The target was a lysozyme family protein from Holdemanella biformis.

Target sequence: MHAIEYDIKDQVSLLQAIMMQESGGKGNDPMQAGESGYNTKFPRVPNGITEPEYSIDVGTHTFSDCDKKANVKDLSDTEHIYLALQEYNYESGYIDWTISNFGGYSKYNAQHFSDMKKQELNVSGYGDPSYVDHVMRYVGITFRGGTNPNFNNMEAWITKNPYAKTGLYGQCTWFA

Starting minibinder sequence: MFEGLPRRTRRIYIIARRILAGKEVSEEEIERIIRYLREKEGLILSENEEAFVEDYVRRRMRR

Structure prediction before any mutation:
Amino acid sequence: MHAIEYDIKDQVSLLQAIMMQESGGKGNDPMQAGESGYNTKFPRVPNGITEPEYSIDVGTHTFSDCDKKANVKDLSDTEHIYLALQEYNYESGYIDWTISNFGGYSKYNAQHFSDMKKQELNVSGYGDPSYVDHVMRYVGITFRGGTNPNFNNMEAWITKNPYAKTGLYGQCTWFA
Amino acid sequence: MFEGLPRRTRRIYIIARRILAGKEVSEEEIERIIRYLREKEGLILSENEEAFVEDYVRRRMRR
């Protein structure tokens, strides 16, 4: 757990942080996007995607829906980015519930949502209520491609992928 | 039973089920599953995720 709040430098830094939390940035499905509805190329099962670049494309697309639903304005809009991150981990329902009951993201309401879902599903664990903290600890770290070959693929992704060209939020200011 | 779980919790469930398949299940399996998830899958487990594993193993012990 880091006590220091990190600024998000660019959208690649945020995506790399998500990949670190999801998979350690490793393997064929670094965004863990196999079950996404945007996966039209591979089986929609855990680790079904076997091409890292495609995982990044699909995972970024999936996360962009969370950003839009959370009404994220730009990379400085950390409160809404946190809401989107937590929704990405829980997959559905958290943003709407949180806005209706609390008005915005907090660690308290992320935990509360998980507790509610645990009771509803009769399980002892639901997602990661500390997902935002777990992702954000990677945002201030510079990653080298030697130990995470998929991060070398981010350069290729930036030059080829429409989400890199238009950004997560569809604004020119997000191309940096 | 686990429909509605987020993908990561479902991944943990699938792995735990596979490790326990065909075994007589005891509480020693809790630590083994958690160690496997950390060391082989590279996961940083939350308290909820550890509790999920503990509860699943204990349910399997009750048959």

All structures and outcomes described here were computed rather than measured, and real binding may differ from these predictions.

The first trial made the swaps R10->V/I44->E in the starting design, which served as the initial reference, and the predicted effect was strongly negative. Binder R10, in helix 1, had formed salt bridges with target E35 and E91, while the binder's loop residue I44 only grazed target Q21, R137 and Y138. The variant could not be placed reliably on the target. Valine cannot pair with acidic side chains, which offers a likely explanation, although the new charge at position 44 may have contributed.

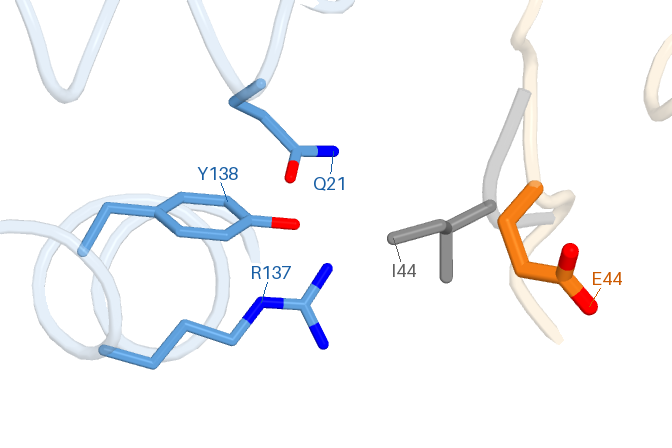
The swap I44->E, with the old side chain in gray, the new one in orange, and target Q21, R137 and Y138 in blue. In every panel, a dashed line is a polar contact in that particular model; only those that persist from model to model count as bonds in the text.

With P6->V, the second trial ranked far lower than the reference. The proline, in the loop just before the binder's helix 1, had rested against target Y90, E91 and Y126, and with valine no dependable complex emerged. Proline rings fit well against aromatic side chains and restrict the backbone, so hydrophobic character alone was probably not enough here.

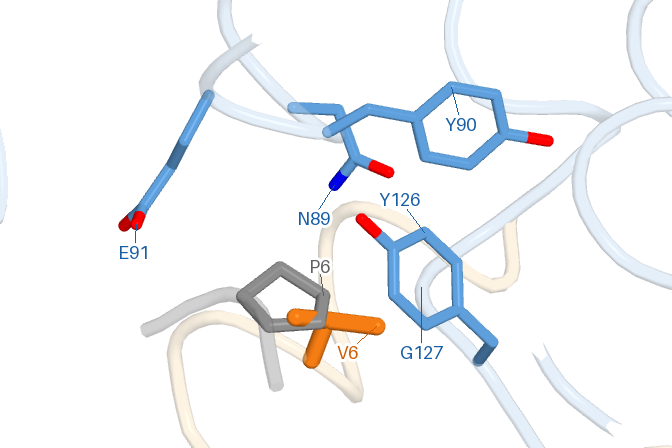
P6->V, overlaid on the reference pose, with target N89, Y90, E91, Y126 and G127.

The third trial combined S46->G/N48->E, and the modelled interaction became much stronger. In the binder's helix 3, N48 had hydrogen-bonded to target S114 and K118. Glutamate instead formed a salt bridge with K118 and a hydrogen bond to target Q111, and it kept the packing against target P129. The charge pair may have outweighed the nearness of the acidic target D115. In the preceding loop, serine had lain against target D128, whereas glycine only brushed target H134.

Elsewhere, binder R11 gained a hydrogen bond to the backbone of target E22 and packing against target Q32, while binder F52 and R59 lost their contacts with target V123 and N122, respectively. Neither swap was tested alone, so the credit could not be divided. Both were carried forward in the new reference.

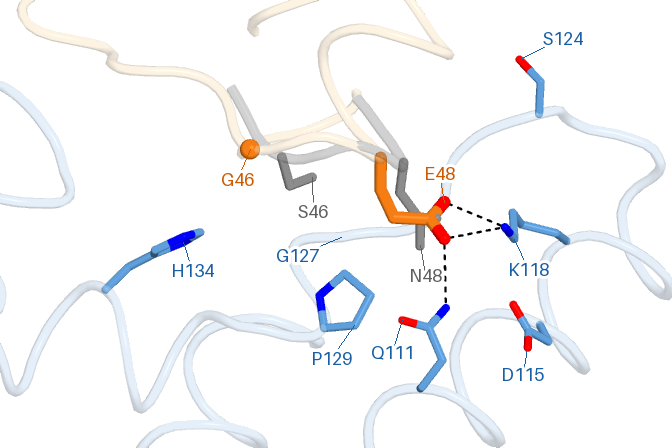
S46->G/N48->E, with target residues including Q111, D115, K118, P129 and H134.

In the fourth trial, D55->E was predicted to be very harmful. The aspartate in helix 3 had both touched and hydrogen-bonded to target S124, and glutamate kept only the touch. Binder F52 gained packing on that serine, but binder R8 and R11 lost their bonds to the backbone of target Q21 and E22. Since the charge was unchanged, the longer side chain probably spoiled the fit.

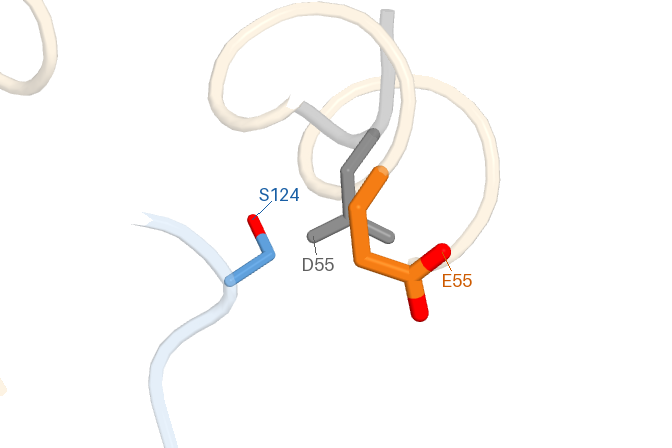
D55->E beside target S124.

The swaps E29->M/E54->R, in the fifth trial, scored far below the reference. Neither glutamate, in binder helices 2 and 3 respectively, had a lasting contact with the target, yet the variant's placement became uncertain. The contacts did not explain this result.

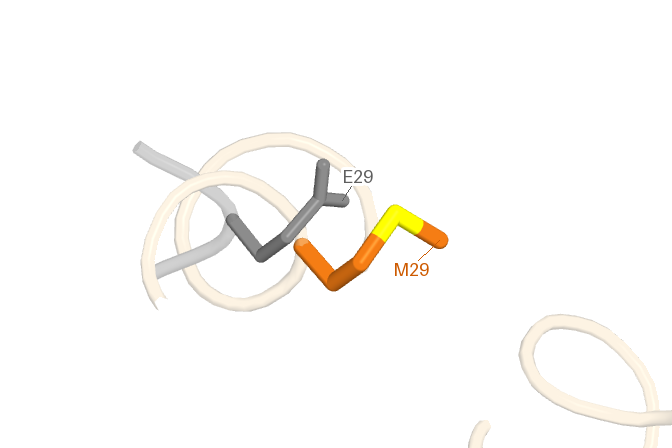
E29->M, with no target residue near enough to be drawn.

The sixth trial introduced R11->Y, and the modelled interaction weakened greatly. From helix 1, the arginine had hydrogen-bonded to the backbone of target E22 and to target Q32, against which it also lay. With tyrosine, no trustworthy pose was found. A rigid ring with a single hydroxyl was presumably a poor substitute for a flexible, charged side chain that donates hydrogen bonds in several directions.

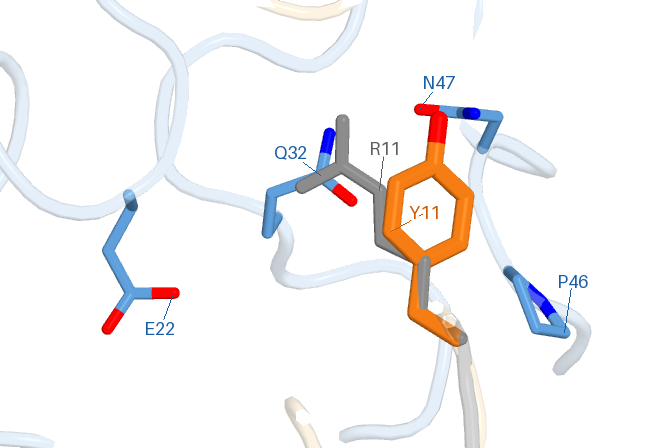
R11->Y, overlaid on the reference pose, with target E22, Q32, P46 and N47.

For L5->E/P6->M, the seventh trial, the predicted effect was strongly negative. In the binder's opening loop, L5 had leaned on target V123, and P6 on target Y90 and Y126. The variant had no well-defined position on the target. Putting a charge beside a valine and giving up the proline ring could each have been costly, and the second would agree with the result of P6->V.

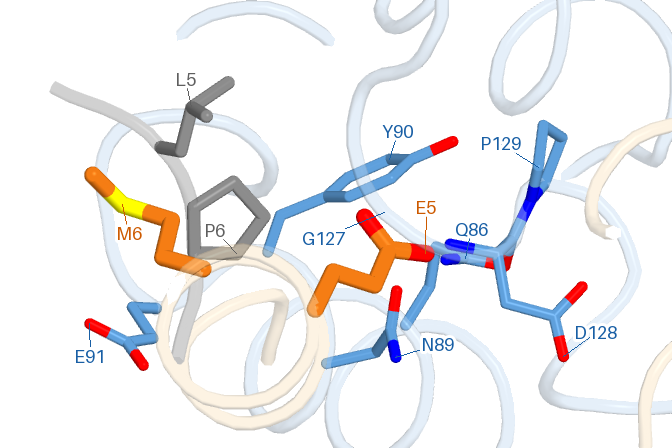
L5->E/P6->M, overlaid on the reference pose, with target residues including Y90, E91 and D128.

The eighth trial, F52->K, ranked far lower than the reference. The phenylalanine in helix 3 had covered target G125, and the lysine variant could not be docked with confidence. Glycine leaves the backbone exposed, a surface that probably suited a flat ring better than a flexible, charged chain.

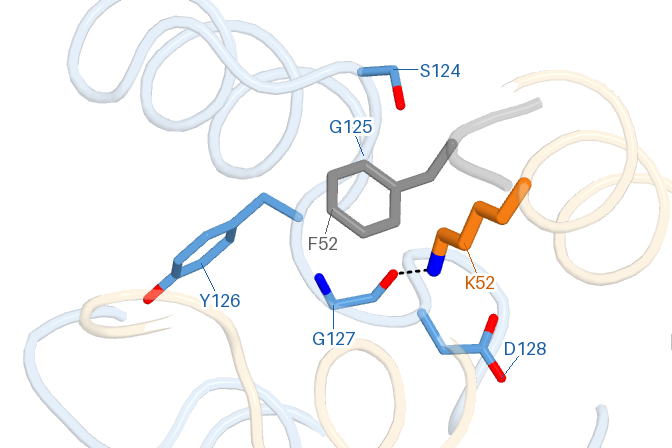
F52->K beside the target stretch from S124 to D128.

T9->H, the swap of the ninth trial, was predicted to be very harmful. The threonine in helix 1 had hydrogen-bonded to the backbone of target G127, and histidine left the binding arrangement unresolved. Histidine can also form hydrogen bonds, but its ring may have been too bulky so close to the target's main chain.

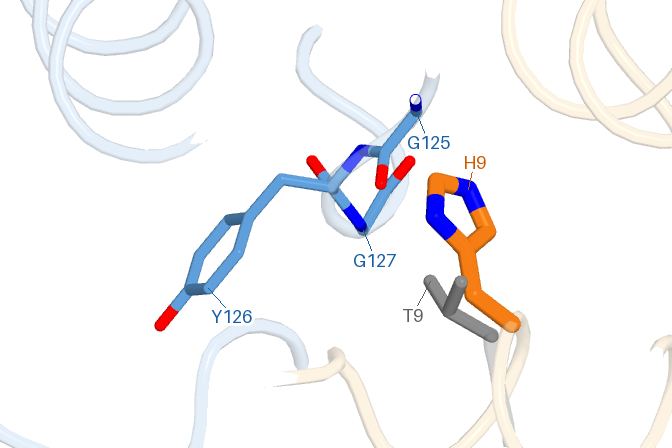
T9->H, overlaid on the reference pose, with target G125, Y126 and G127.

The tenth trial paired R10->K/E49->Q and scored far below the reference. Binder R10 had formed a salt bridge with target E35, and binder E49, in helix 3, had sat against the like-charged target D128. The swaps kept the positive charge and removed an apparent repulsion, yet gave no reliable pose. Lysine may have lacked the reach and broad bonding group of arginine, though a cost from changing position 49 could not be excluded.

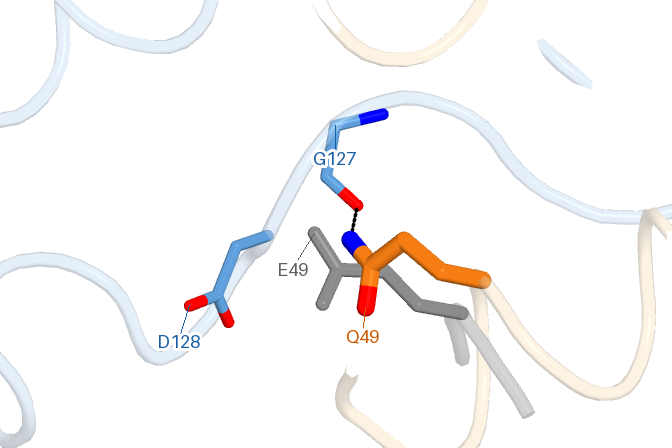
E49->Q beside target G127 and D128.

After E41->G, in the eleventh trial, the modelled interaction was much weaker. The glutamate in helix 2 had hydrogen-bonded to target N47, whereas glycine made no stable contact. The binder's arginines also changed partners: R8 moved from target Q21 to E22, forming a salt bridge, and R11 left the E22 backbone and bonded to N47. These new bonds apparently did not make up for the old ones, and glycine may also have loosened the helix.

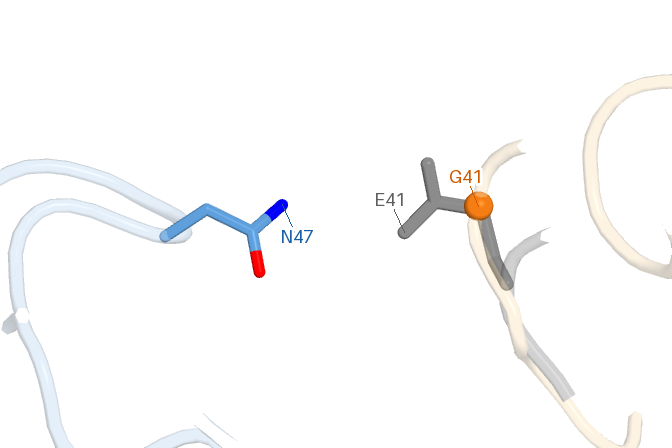
E41->G beside target N47.

The twelfth trial tested E39->G/E48->D, with a large negative predicted effect. In helix 2, binder position 39 lost its backbone hydrogen bond to target K26. At position 48, aspartate still reached target Q111 and P129 and no longer lay close to target D115, but it lost the salt bridge with target K118. Binder R8 and R11 also lost their bonds to the target backbone. Aspartate was perhaps too short to reach the lysine, although the glycine may have shared the blame.

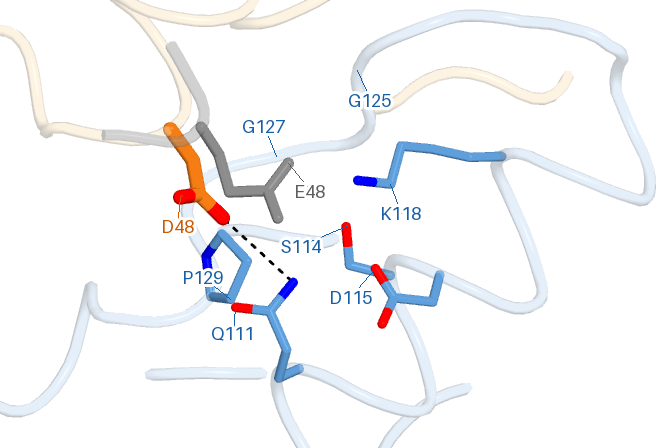
E48->D, with target residues including Q111, S114, D115, K118 and P129.

R11->A/E49->L ranked far lower than the reference in the thirteenth trial. Alanine removed the side chain that had bonded to target E22 and Q32, leucine put a nonpolar group where glutamate had met target D128, and no credible pose remained. Given the result of R11->Y, the missing arginine was a plausible cause, but this trial did not isolate it.

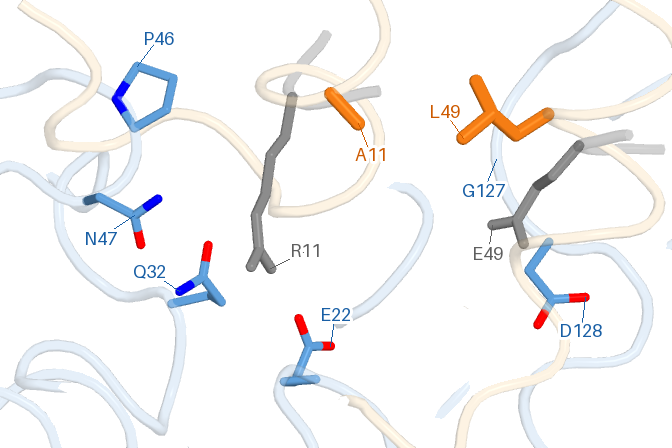
R11->A/E49->L, overlaid on the reference pose, with target residues including E22, Q32 and D128.

In the fourteenth trial, G42->S was predicted to be harmful. The glycine, in the loop after helix 2, had skimmed target M20, Q21, S23, G24 and K26, and serine stayed near only S23 and K26. Binder E48, F52 and R59 gained contacts with target Y126, V123 and N122, but binder R11 lost its bond to the backbone of target E22. Glycine may have allowed a turn or a close approach that even a small side chain disturbed.

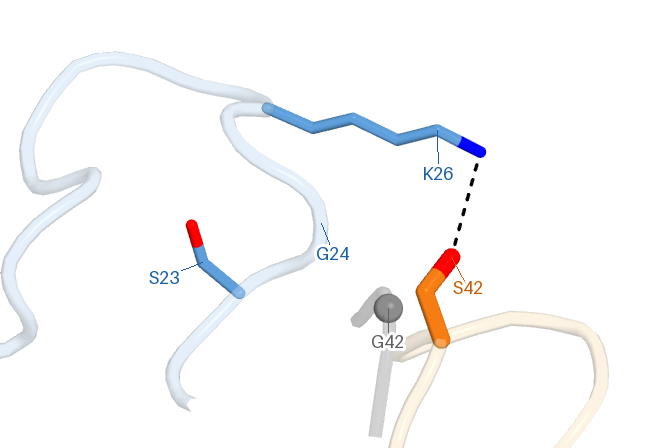
G42->S beside target S23, G24 and K26.

The fifteenth trial made the swap L43->M, which scored above the reference. This loop position had little direct contact in either form: leucine brushed target Q21 and E22, and methionine only E22. Elsewhere, binder R8, A51 and F52 gained packing against target E22, S124 and V123, respectively, while binder R7 lost its salt bridge with target E91. The unbranched, more pliable methionine may have helped indirectly, by letting the binder settle more closely. The swap was kept, and this design became the reference.

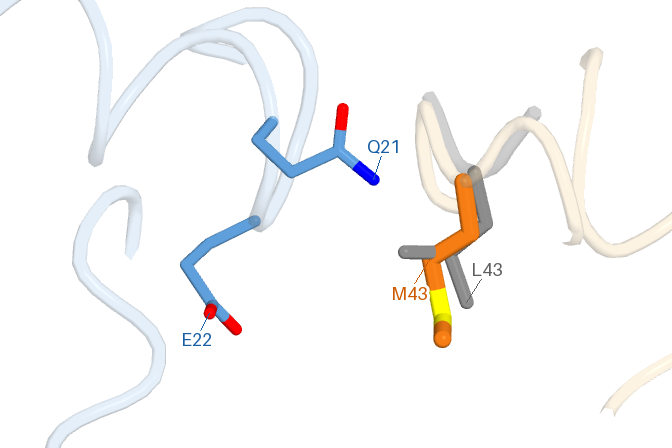
L43->M beside target Q21 and E22.

The sixteenth trial applied T9->H to this new reference, and the modelled interaction became far weaker. The threonine that bonded to the backbone of target G127 was again removed, and the pose again became uncertain. Methionine at binder position 43 had apparently made no room for a ring here.

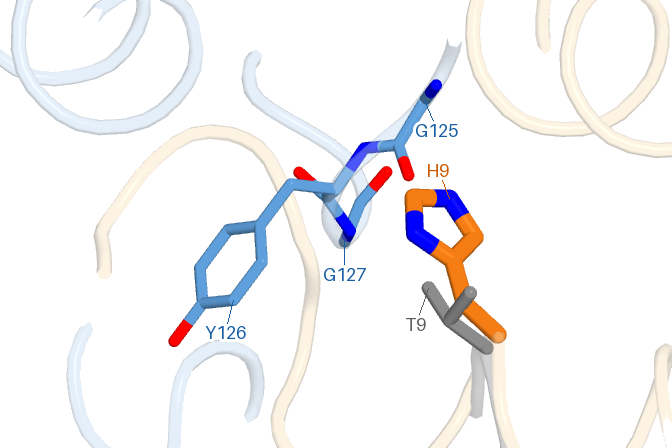
T9->H, laid onto the reference pose, beside target G125, Y126 and G127.

K40->E, in the seventeenth trial, was predicted to be harmless, ranking about level with the reference. Both side chains, in helix 2, made only glancing contact with target K26, and binder E48 gained a hydrogen bond to the backbone of target Y126. An acid near a lysine might seem favorable, but the contact was probably too marginal for charge to matter. The swap was not kept.

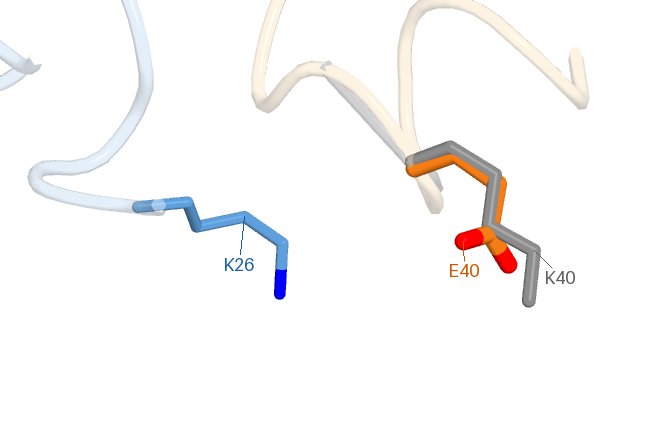
K40->E beside target K26.

The eighteenth trial, L37->V/I44->N, scored far below the reference. Binder position 37, in helix 2, had no persistent target contact before or after. Binder I44 had lightly touched target Q21 and Y138, and asparagine did the same while also grazing target R137. The contacts offered no explanation, though both swaps reduced hydrophobic bulk and may have weakened the binder's own packing.

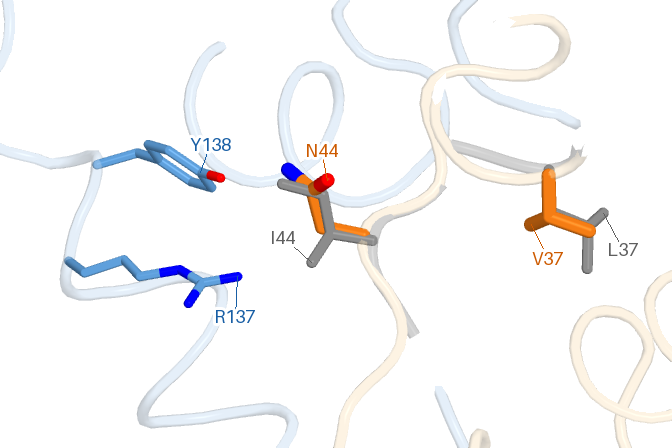
L37->V/I44->N, with target R137 and Y138.

In the nineteenth trial, the predicted effect of T9->H/L37->V was strongly negative. The variant lacked the threonine that bonded to target G127 and could not be positioned with any certainty. Since T9->H had done as much alone, the trial revealed little about binder position 37, which had made no regular contact with the target.

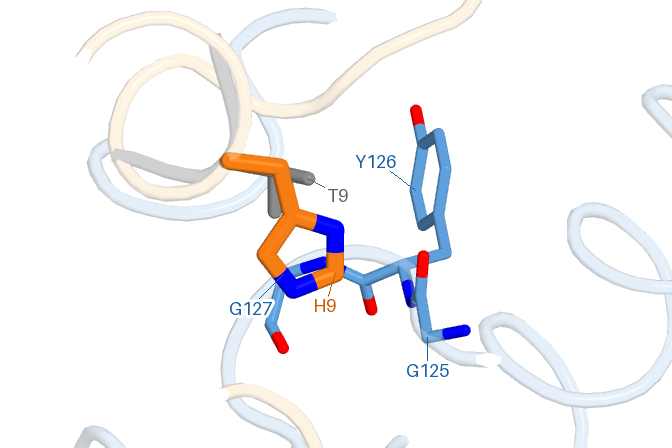
T9->H, superposed on the reference pose, with target G125, Y126 and G127.

The best design overall came from the fifteenth trial. It carried L43->M/S46->G/N48->E, ranked far higher than the start, and had a confidently predicted interface.

Final sequence: MFEGLPRRTRRIYIIARRILAGKEVSEEEIERIIRYLREKEGMILGEEEEAFVEDYVRRRMRR

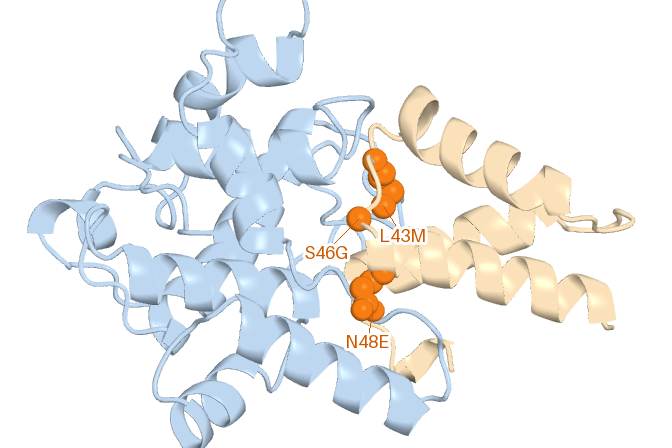
The whole final complex, with the target in pale blue, the binder in pale orange, and the changes L43->M/S46->G/N48->E as orange spheres.

The predictions favored a binder that presented an arginine-rich first helix to the target's acidic and polar groups. In the final design, binder R7 paired with target E22, binder R10 with target E35 and E91, and binder R8 and R11 bonded to the backbone of target Q21 and E22, with R11 also holding target Q32. R7 and R8 were never swapped, so their importance was inferred from contacts alone. Nearby, the predictions preferred proline at binder position 6, against target Y90 and Y126, and the small, hydroxyl-bearing threonine at position 9, against target G127.

On helix 3, the favored arrangement had an aromatic ring at position 52 over target G125, a short aspartate at 55 bonded to target S124, and a longer glutamate at 48 reaching target K118, which arrived together with glycine at loop position 46. Around the end of helix 2, it had glutamate at 41 for target N47, glycine at 42 and methionine at 43.

The predictions argued against replacing binder R10 or R11, putting a ring at position 9, or putting lysine at 52. They also discouraged treating side chains of equal charge as interchangeable, or assuming that residues with little target contact were free to change.